# Shaping a nanobody against a T9SS sorting domain

The target is a T9SS type A sorting domain-containing protein from Ignavibacteria, possibly just one domain of it.

Target sequence: MNFRYITDTLLIAQQIFVQGETNIINEVKGSTEIYSYSLSQNYPNPFNSSTTINFSVHKESDVNLSIYNLLGELISTLVNEQKKPGHYEYEFNASDLSSGIYLYSIKAGSFMKIKKMVLLR

The binder is a nanobody, numbered sequentially rather than by an antibody scheme.

Starting sequence: EVQLVESGGGLVQAGGSLRLSCAASGSTSWYFVERWYRQAPGKQRELVASIIFGIFIAYVDSVKGRFTISRDNAENTLYLQMNSLKPEDTAVYYCWDGQDPRTPNDYWGQGTQVTVSS

Computed backbone of the complex, before any changes:
């Protein structure tokens, strides 16, 4: 065996390792996008007239996203329907509401969470 | 369908205490918003206390510091601890459970009488 043949074999092996690691990493990240259940803090917060609420769904679920005042009275329901896995974004318009603290809640299957938002007008 | 049964009412002297219970049967994943209301003879039913997800709690001013709403998830039971009772607290007390998003109905118990004598 000549020296050039051994050197070429090592270079090919190094390229395969680098490509294999990159492909494995990309396949894991690119082909297995996994959503979790979540409810994010609204943005902006505080808000003047409208704000955006983001949530994510892990498995296809019946989703309710609702707004309440501090006494627990229902103000509005933004979502009341089945959702597939994914990220979702909804705008809440509070033009008719007074300044104060409001609550927003999600139920998605067995996942439940509640957060506060601050309306400053 | 959710069925609610209140208990723990009775006759008590002013300054006394009672603890009301509201046992729920059926699908109770909807303790989402739960409330105690009361109705005195000849008056409209009024809100007393609210609890949301067992986390956010609110009271009307007339009962703050005297009444405590709580929930036992294992027993699926809502409570109202009533201390320093006054004759003005005399009423039928009702528990209420908010709507399941998939059904439009809210649920009421049949009520339990609380009578506070001077």
């Amino acid at each position: 065996m000549n020296f050039r043949y051994i050197t070429d074999t090592l270079l090919i092996a190094q390229q395969i390792f680098v490509q294999g690691e990159t492909n494995i990493i990309n396949e894991v990240k690119g082909s297995t996008e996994i959503y979790s259940y979540s409810l994010s803090q609204n943005y902006p917060n505080p808000f003047n007239s409208s704000t955006t609420i983001n949530f994510s769904v892990h498995k296809e679920s019946d989703v309710n996203l609702s707004i309440y005042n501090l006494l627990g009275e229902l103000i509005s329901t933004l979502v009341n329907e089945q959702k597939k896995p994914g990220h979702y974004e909804y705008e809440f318009n509070a033009s008719d509401l007074s300044s104060g603290i409001y609550l927003y809640s999600i139920k998605a299957g067995s996942f439940m969470k509640i957060k506060k938002m601050v309306l400053l007008r | 369908e959710v069925q609610l049964v209140e208990s723990g009412g009775g006759l008590v002297q002013a300054g006394g205490s009672l603890r009301l219970s509201c046992a729920a049967s059926g699908s109770t994943s909807w303790y989402f918003v739960e409330r105690w209301y009361r109705q005195a003879p000849g008056k409209q039913r009024e809100l007393v206390a609210s609890i949301i997800f067992g986390i956010f709690i609110a009271y009307v001013d007339s009962v703050k510091g005297r009444f405590t709403i709580s929930r036992d998830n294992a027993e699926n039971t809502l409570y109202l601890q009533m201390n320093s009772l006054k004759p003005e607290d005399t009423a039928v007390y009702y528990c209420w459970d908010g709507q399941d998003p998939r059904t439009p109905n809210d649920y009421w118990g049949q009520g339990t009488q609380v009578t506070v004598s001077s």

The site spans target strands bearing Asn64, Tyr68, Lys107, Met112 and Ile114, and a loop from Leu70 to Leu74. Every structure and binding effect here comes from computation, not experiment. Each variant is built on and compared with the best design so far, called the template.

## CDR1 and the target's strands

Up, down or flat: how does the Y31F, V33M, R102F variant affect predicted binding? Down. In the template, binder Val33 rests on target Tyr68, Arg102 grazes target Asp62, and Tyr31 has no lasting contact. The variant cannot be placed reliably, so the cause is unclear.

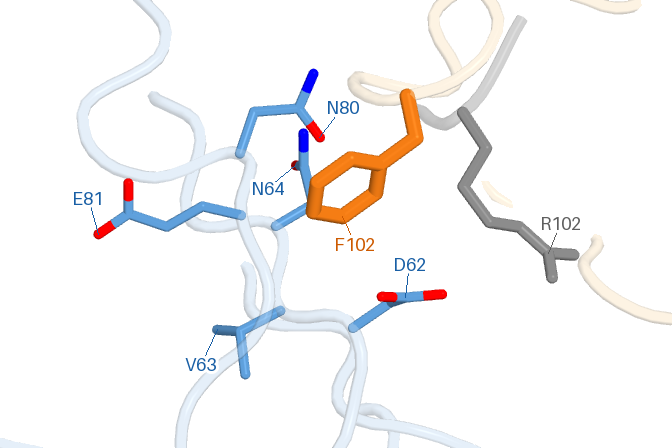
R102F, overlaid on the earlier pose near target Asp62, Asn64 and Asn80, with the old side chain gray, the new orange and target residues blue. Each close-up shows one of several predicted models, with close polar atoms joined by dashes; only those that persist from model to model count as bonds in the text.

Do Y31V, F32V and V33Y bring stronger predicted binding? No, it weakens, again without a dependable pose. Binder Phe32 previously lay against target Lys107. Both variants enlarge binder Val33, which may crowd target Tyr68, though neither isolates that replacement.

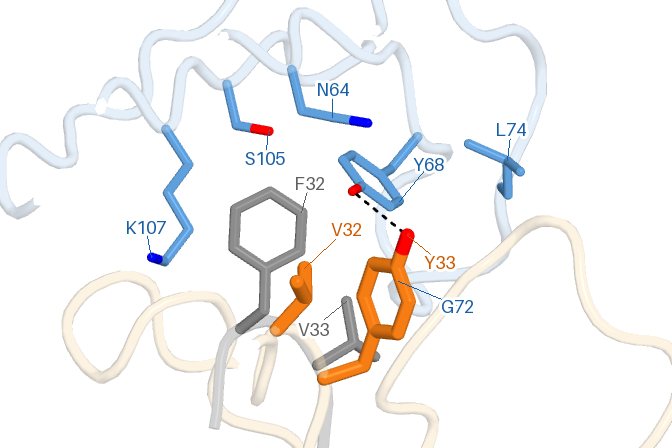
V33Y and F32V near target Asn64, Tyr68 and Lys107.

Does predicted binding survive F32D intact? Yes, and it improves. Where the binder's phenylalanine merely leaned on target Lys107, aspartate forms a salt bridge. Pairing opposite charges plausibly outweighs the lost contacts of binder Trp30 with target Lys107 and Ile52 with target Gly72. Asp32 joins the template.

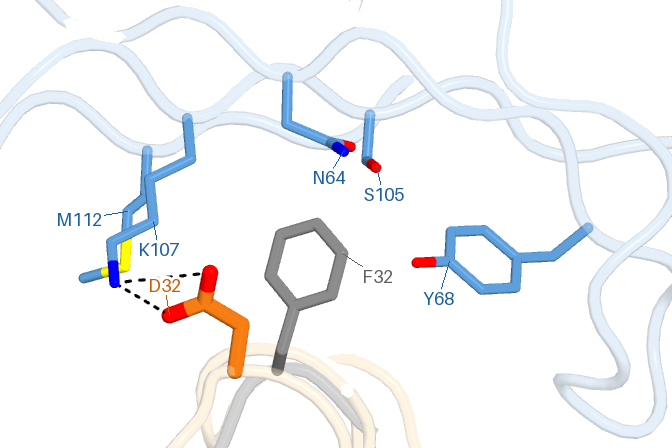
F32D with target Lys107, Asn64 and Tyr68.

## CDR2 and the hydrophobic patch

Which way do G54D, F56W and Q99R move predicted binding? Up, and all are kept. Binder Trp56 retains phenylalanine's packing on target Leu70 and Leu103, reaches Lys116, and hydrogen-bonds to the Leu70 backbone, as its ring NH allows. The pose shifts, bringing binder Ile55 onto target Met112 and Ile114. Binder positions 54 and 99 make no steady contact before or after, so tryptophan is the likeliest contributor, though unproven.

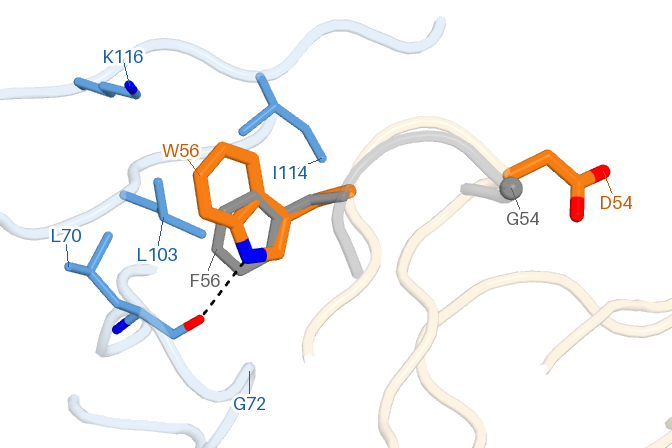
F56W and G54D with target Leu70, Leu103 and Lys116.

Does F53H strengthen predicted binding? No, it weakens. Binder Phe53 covers target Ser105, Ile106, Lys107, Met112 and Ile114. Histidine hydrogen-bonds to Ser105 but leaves Ile106, and its smaller, more polar ring probably suits this greasy surface less well.

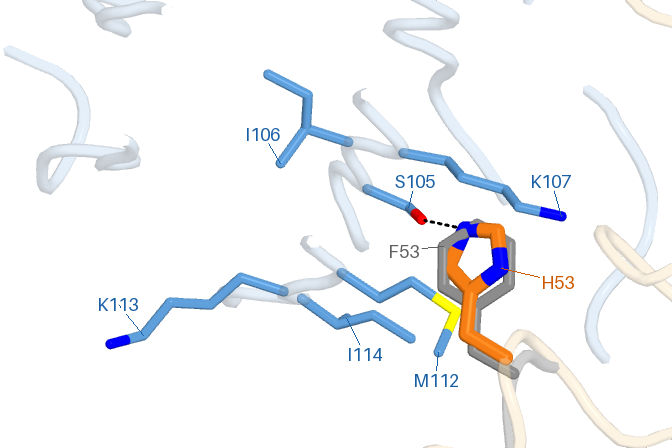
F53H among target Ser105, Ile106, Met112 and Ile114.

Does predicted binding withstand R35L, I52E and F53W? No, it weakens sharply, and no reliable pose emerges. Leucine cannot make binder Arg35's hydrogen bond to the target Gly72 backbone, glutamate puts charge where binder Ile52 met target Tyr68 and Ile114, and tryptophan enlarges the ring at 53. Any could be responsible.

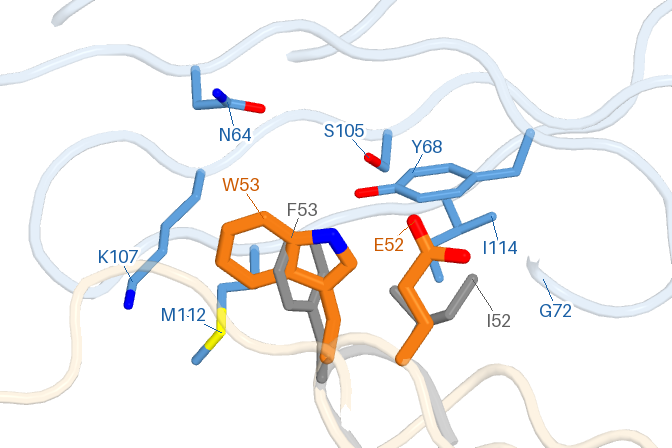
F53W and I52E, overlaid on the earlier pose near target Tyr68, Met112 and Ile114.

Do Y31G, W56F and D106Y send predicted binding up, down or nowhere? Down. Binder Phe56 still meets target Leu70 and Leu103 but lacks tryptophan's hydrogen bond and Lys116 contact, which supports a role for the larger ring. However, glycine also removes the packing binder Tyr31 now has on target Lys107. Binder position 106 stays clear of the target.

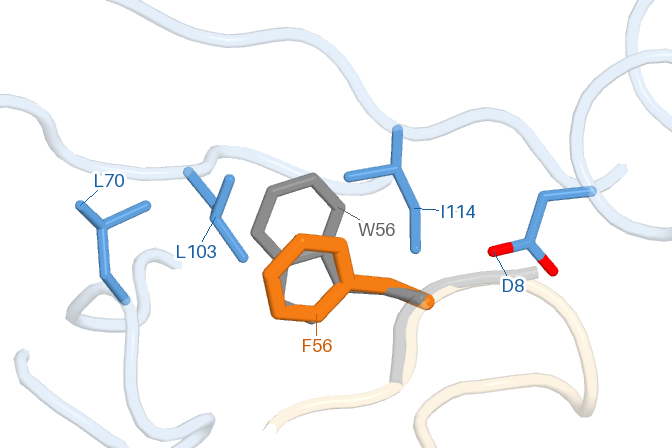
W56F near target Leu70, Leu103 and Ile114, with the old binder overlaid on the new pose.

Is stronger binding predicted with D32M, F53Y and I55V? No, weaker. Binder Asp32, only brushing target Lys107 in this template, becomes an uncharged methionine against target Asn64. Binder Tyr53 gives up target Ile106 and Ile114, while the shorter Val55 loses target Met112. Lost charge or thinner packing could each explain the decline.

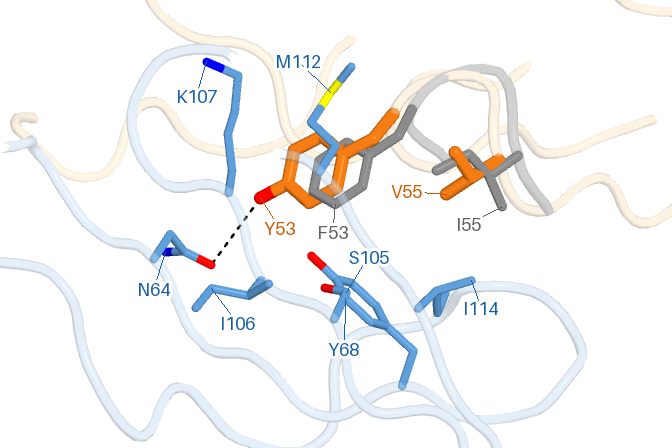
F53Y and I55V near target Ile106, Met112 and Ile114.

## CDR3 and the strand around target Asn64

Does predicted binding come through R102F alone intact? No, it weakens. Binder Arg102 has no steady contact, and phenylalanine only skims target Asn80 and Glu81. The hydrophobic ring seems to find nowhere to settle.

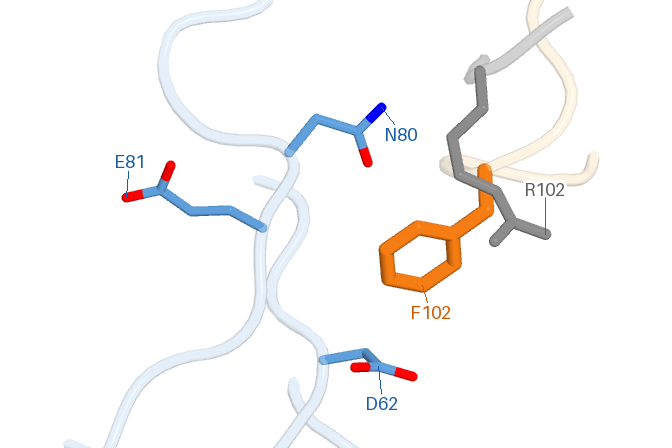
R102F near target Asp62, Asn80 and Glu81.

How does predicted binding respond to I55L, P101I and R102F together? It goes up, and all enter the template. Binder Leu55 adds target Lys113 to isoleucine's Met112 and Ile114 contacts. Binder Pro101 only grazed target Asn64, whereas isoleucine packs on Asn64 and Lys107. Phe102 now lies across target Asp62, Val63, Asn64 and Lys107, its backbone hydrogen-bonding to Asn80. Since R102F alone loses, context evidently matters: removing the rigid proline may let the ring settle.

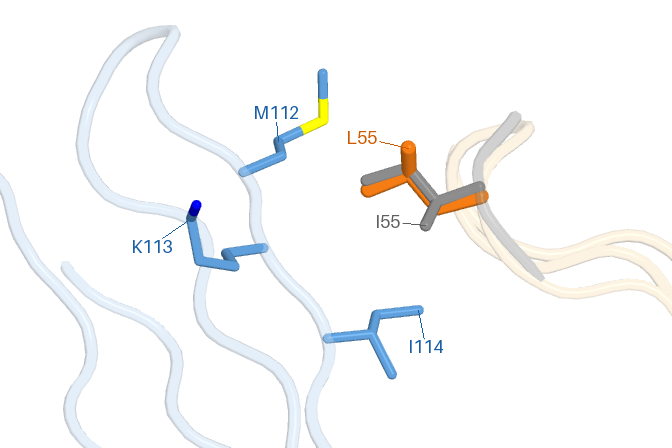
I55L with target Met112, Lys113 and Ile114.

## The target's Leu70 loop and the flanking contacts

Does S50Y bring stronger predicted binding? No, it becomes far weaker. Binder Ser50 hydrogen-bonds to the backbone of target Leu71. Tyrosine bonds to the Leu70 backbone instead and presses on Leu70, Leu71 and Gly72. The pose shifts and binder Asp32 loses its salt bridge to target Lys107, suggesting that bulk here dislodges contacts elsewhere.

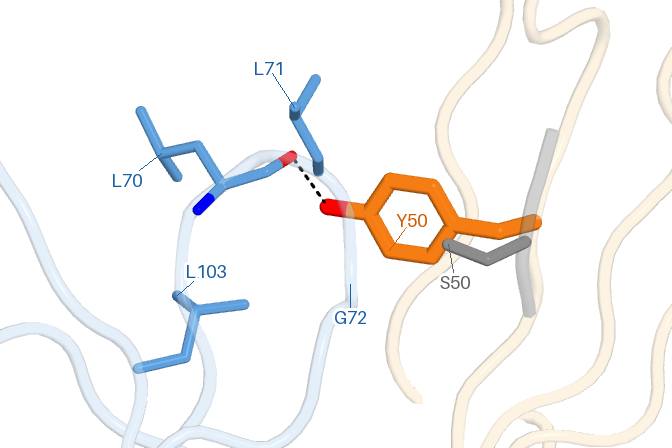
S50Y beside target Leu70, Leu71 and Gly72.

Does predicted binding survive S50G, L55W and F102Q? No, it falls steeply, with no trustworthy pose. The binder loses the hydroxyl that bonded to target Leu71, gains bulk where Leu55 met target Met112, and gives up the ring on target Val63. Their separate effects are unknown.

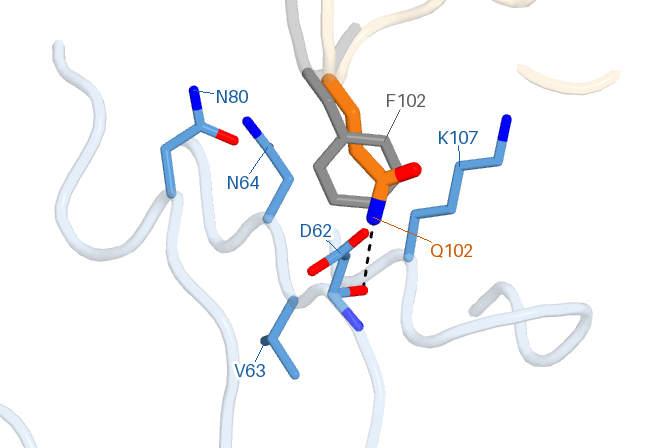
F102Q near target Asp62, Val63, Asn64 and Lys107.

Up, down or flat for predicted binding with S50E, L55I and W56M? Far down, with the binder's placement uncertain. Glutamate brings length and charge to Ser50's spot by the target Leu71 backbone, and methionine lacks the ring NH that Trp56 can offer target Leu70. Ile55 served in earlier templates, so it seems the lesser suspect.

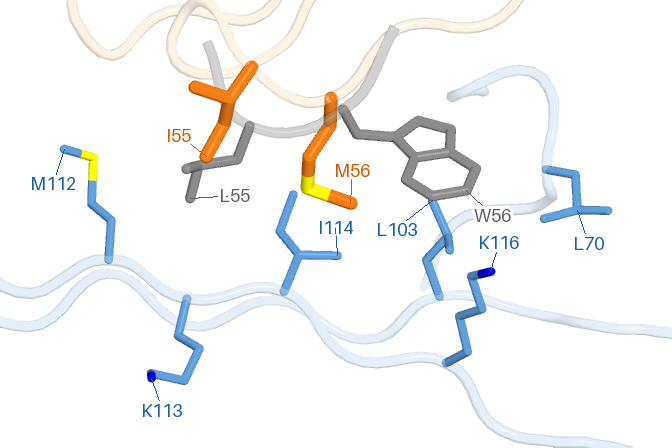
W56M and L55I, overlaid on the earlier pose near target Leu70, Leu103 and Ile114.

Do L55Y, W56D and F102Y tighten predicted binding? No, it weakens greatly, and the pose is unresolved. Aspartate at binder 56 would put charge against target Leu70 and Leu103, a plausible penalty. The tyrosines also add bulk and polarity where the binder met target Met112 and Val63.

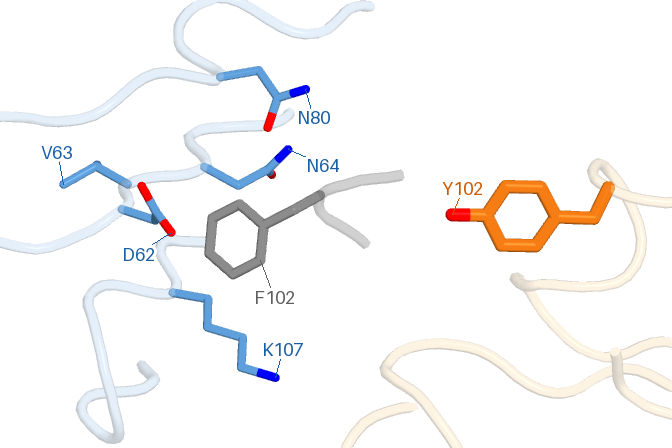
F102Y, overlaid on the earlier pose near target Asp62, Val63 and Asn64.

Is predicted binding intact after W30R, R35Q and F102A? No, it drops heavily. Binder Gln35 preserves arginine's hydrogen bond to target Gly72, and Arg30, like tryptophan, makes only glancing contact. Ala102 loses all of phenylalanine's contacts, the pose shifts, and binder Ile101 leaves target Asn64 and Lys107. The missing ring is the likeliest cause.

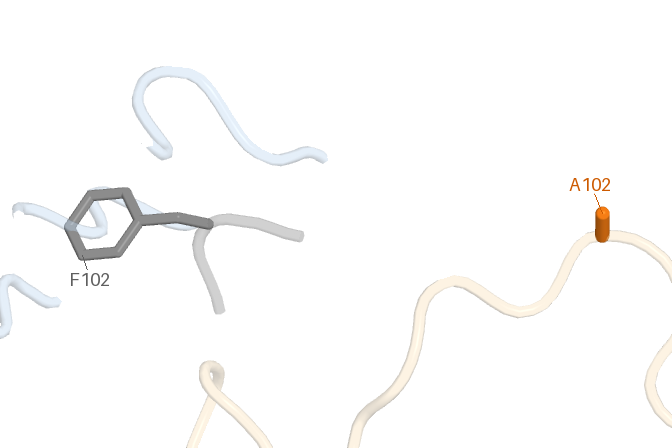
F102A, with the old binder overlaid on the new pose and no target residue near enough to draw.

## CDR2 around binder positions 53 to 58

Where do F53Y, A58G and D106K take predicted binding? Up, and all are carried forward. Binder Tyr53 keeps target Ser105, Lys107 and Met112 but loses Ile114. Gly58 only brushes target Leu70 and Leu71, where alanine packed on Leu71, and binder position 106 remains out of contact. Binder Ile101 also leaves target Lys107, and Phe102 loses its backbone hydrogen bond. These contacts do not explain the gain, and F53Y also appears in an earlier losing variant.

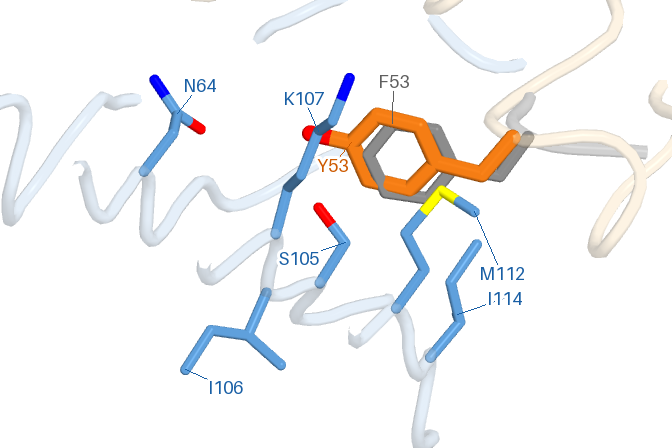
F53Y with target Ser105, Lys107, Met112 and Ile114.

Does I57T bring stronger predicted binding? No, it roughly matches the template, which stays. Neither side chain at binder position 57 steadily touches the target, which probably explains the indifference.

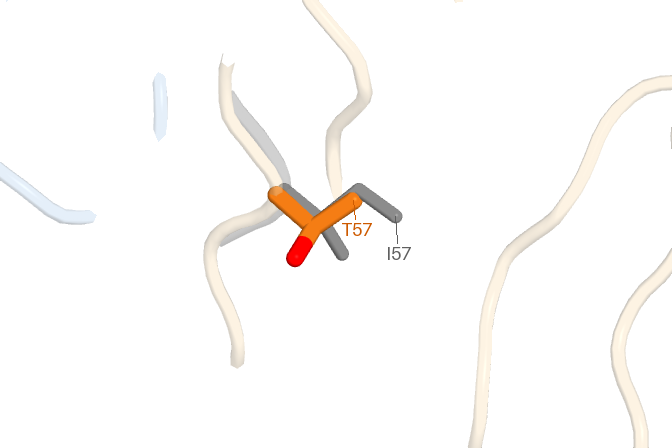
I57T, with no target residue near enough to draw.

Does predicted binding hold through R35A, Y53L and G58A? No, it weakens severely, leaving no credible pose. Ala35 cannot supply the binder's side-chain hydrogen bond to target Gly72, and Leu53 removes the ring from target Ser105, Lys107 and Met112. Earlier templates carried Ala58, so suspicion falls mainly on the other replacements.

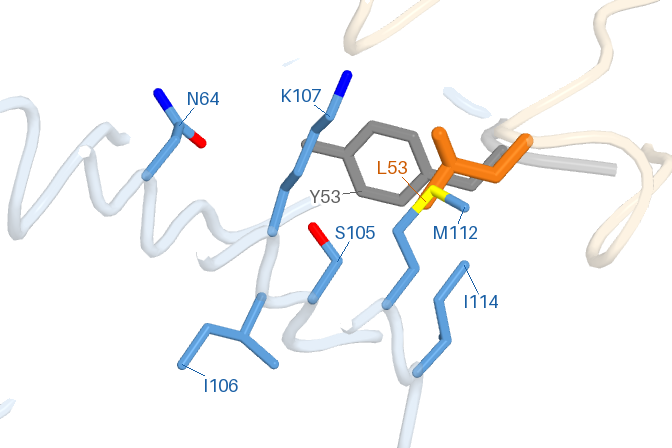
Y53L, overlaid on the earlier pose near target Ser105, Lys107 and Met112.

## What this target asks of a binder

The best design carries F32D, F53Y, G54D, I55L, F56W, A58G, Q99R, P101I, R102F and D106K. It has a confidently modelled interface and is predicted to bind far better than the starting nanobody.

Final sequence: EVQLVESGGGLVQAGGSLRLSCAASGSTSWYDVERWYRQAPGKQRELVASIIYDLWIGYVDSVKGRFTISRDNAENTLYLQMNSLKPEDTAVYYCWDGRDIFTPNKYWGQGTQVTVSS

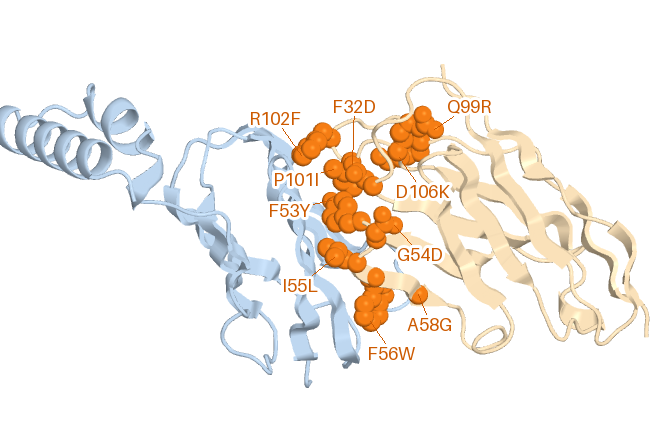
The final complex, with the target pale blue, the binder pale orange and side chains that differ from the start as orange spheres.

The predictions favor aspartate at binder position 32, facing target Lys107, and hydrogen bonds from binder Arg35 and the small Ser50 to the backbone of target Gly72 and Leu71. In CDR2 they favor hydrophobic cover: Ile52 on target Tyr68 and Ile114, phenylalanine or tyrosine at 53 and Leu55 over target Met112, and Trp56 on target Leu70 and Leu103. In CDR3 they favor Phe102 beside target Val63 and Asn64, seen to settle there only alongside Ile101 and Leu55.

The clearest things to avoid are tyrosine at binder 50, histidine at 53 and R102F alone. Combined replacements also caution, less certainly, against enlarging Val33, putting charge at 52 or 56, removing the hydrogen-bond donor at 35, or stripping away the ring at 102 once it is seated.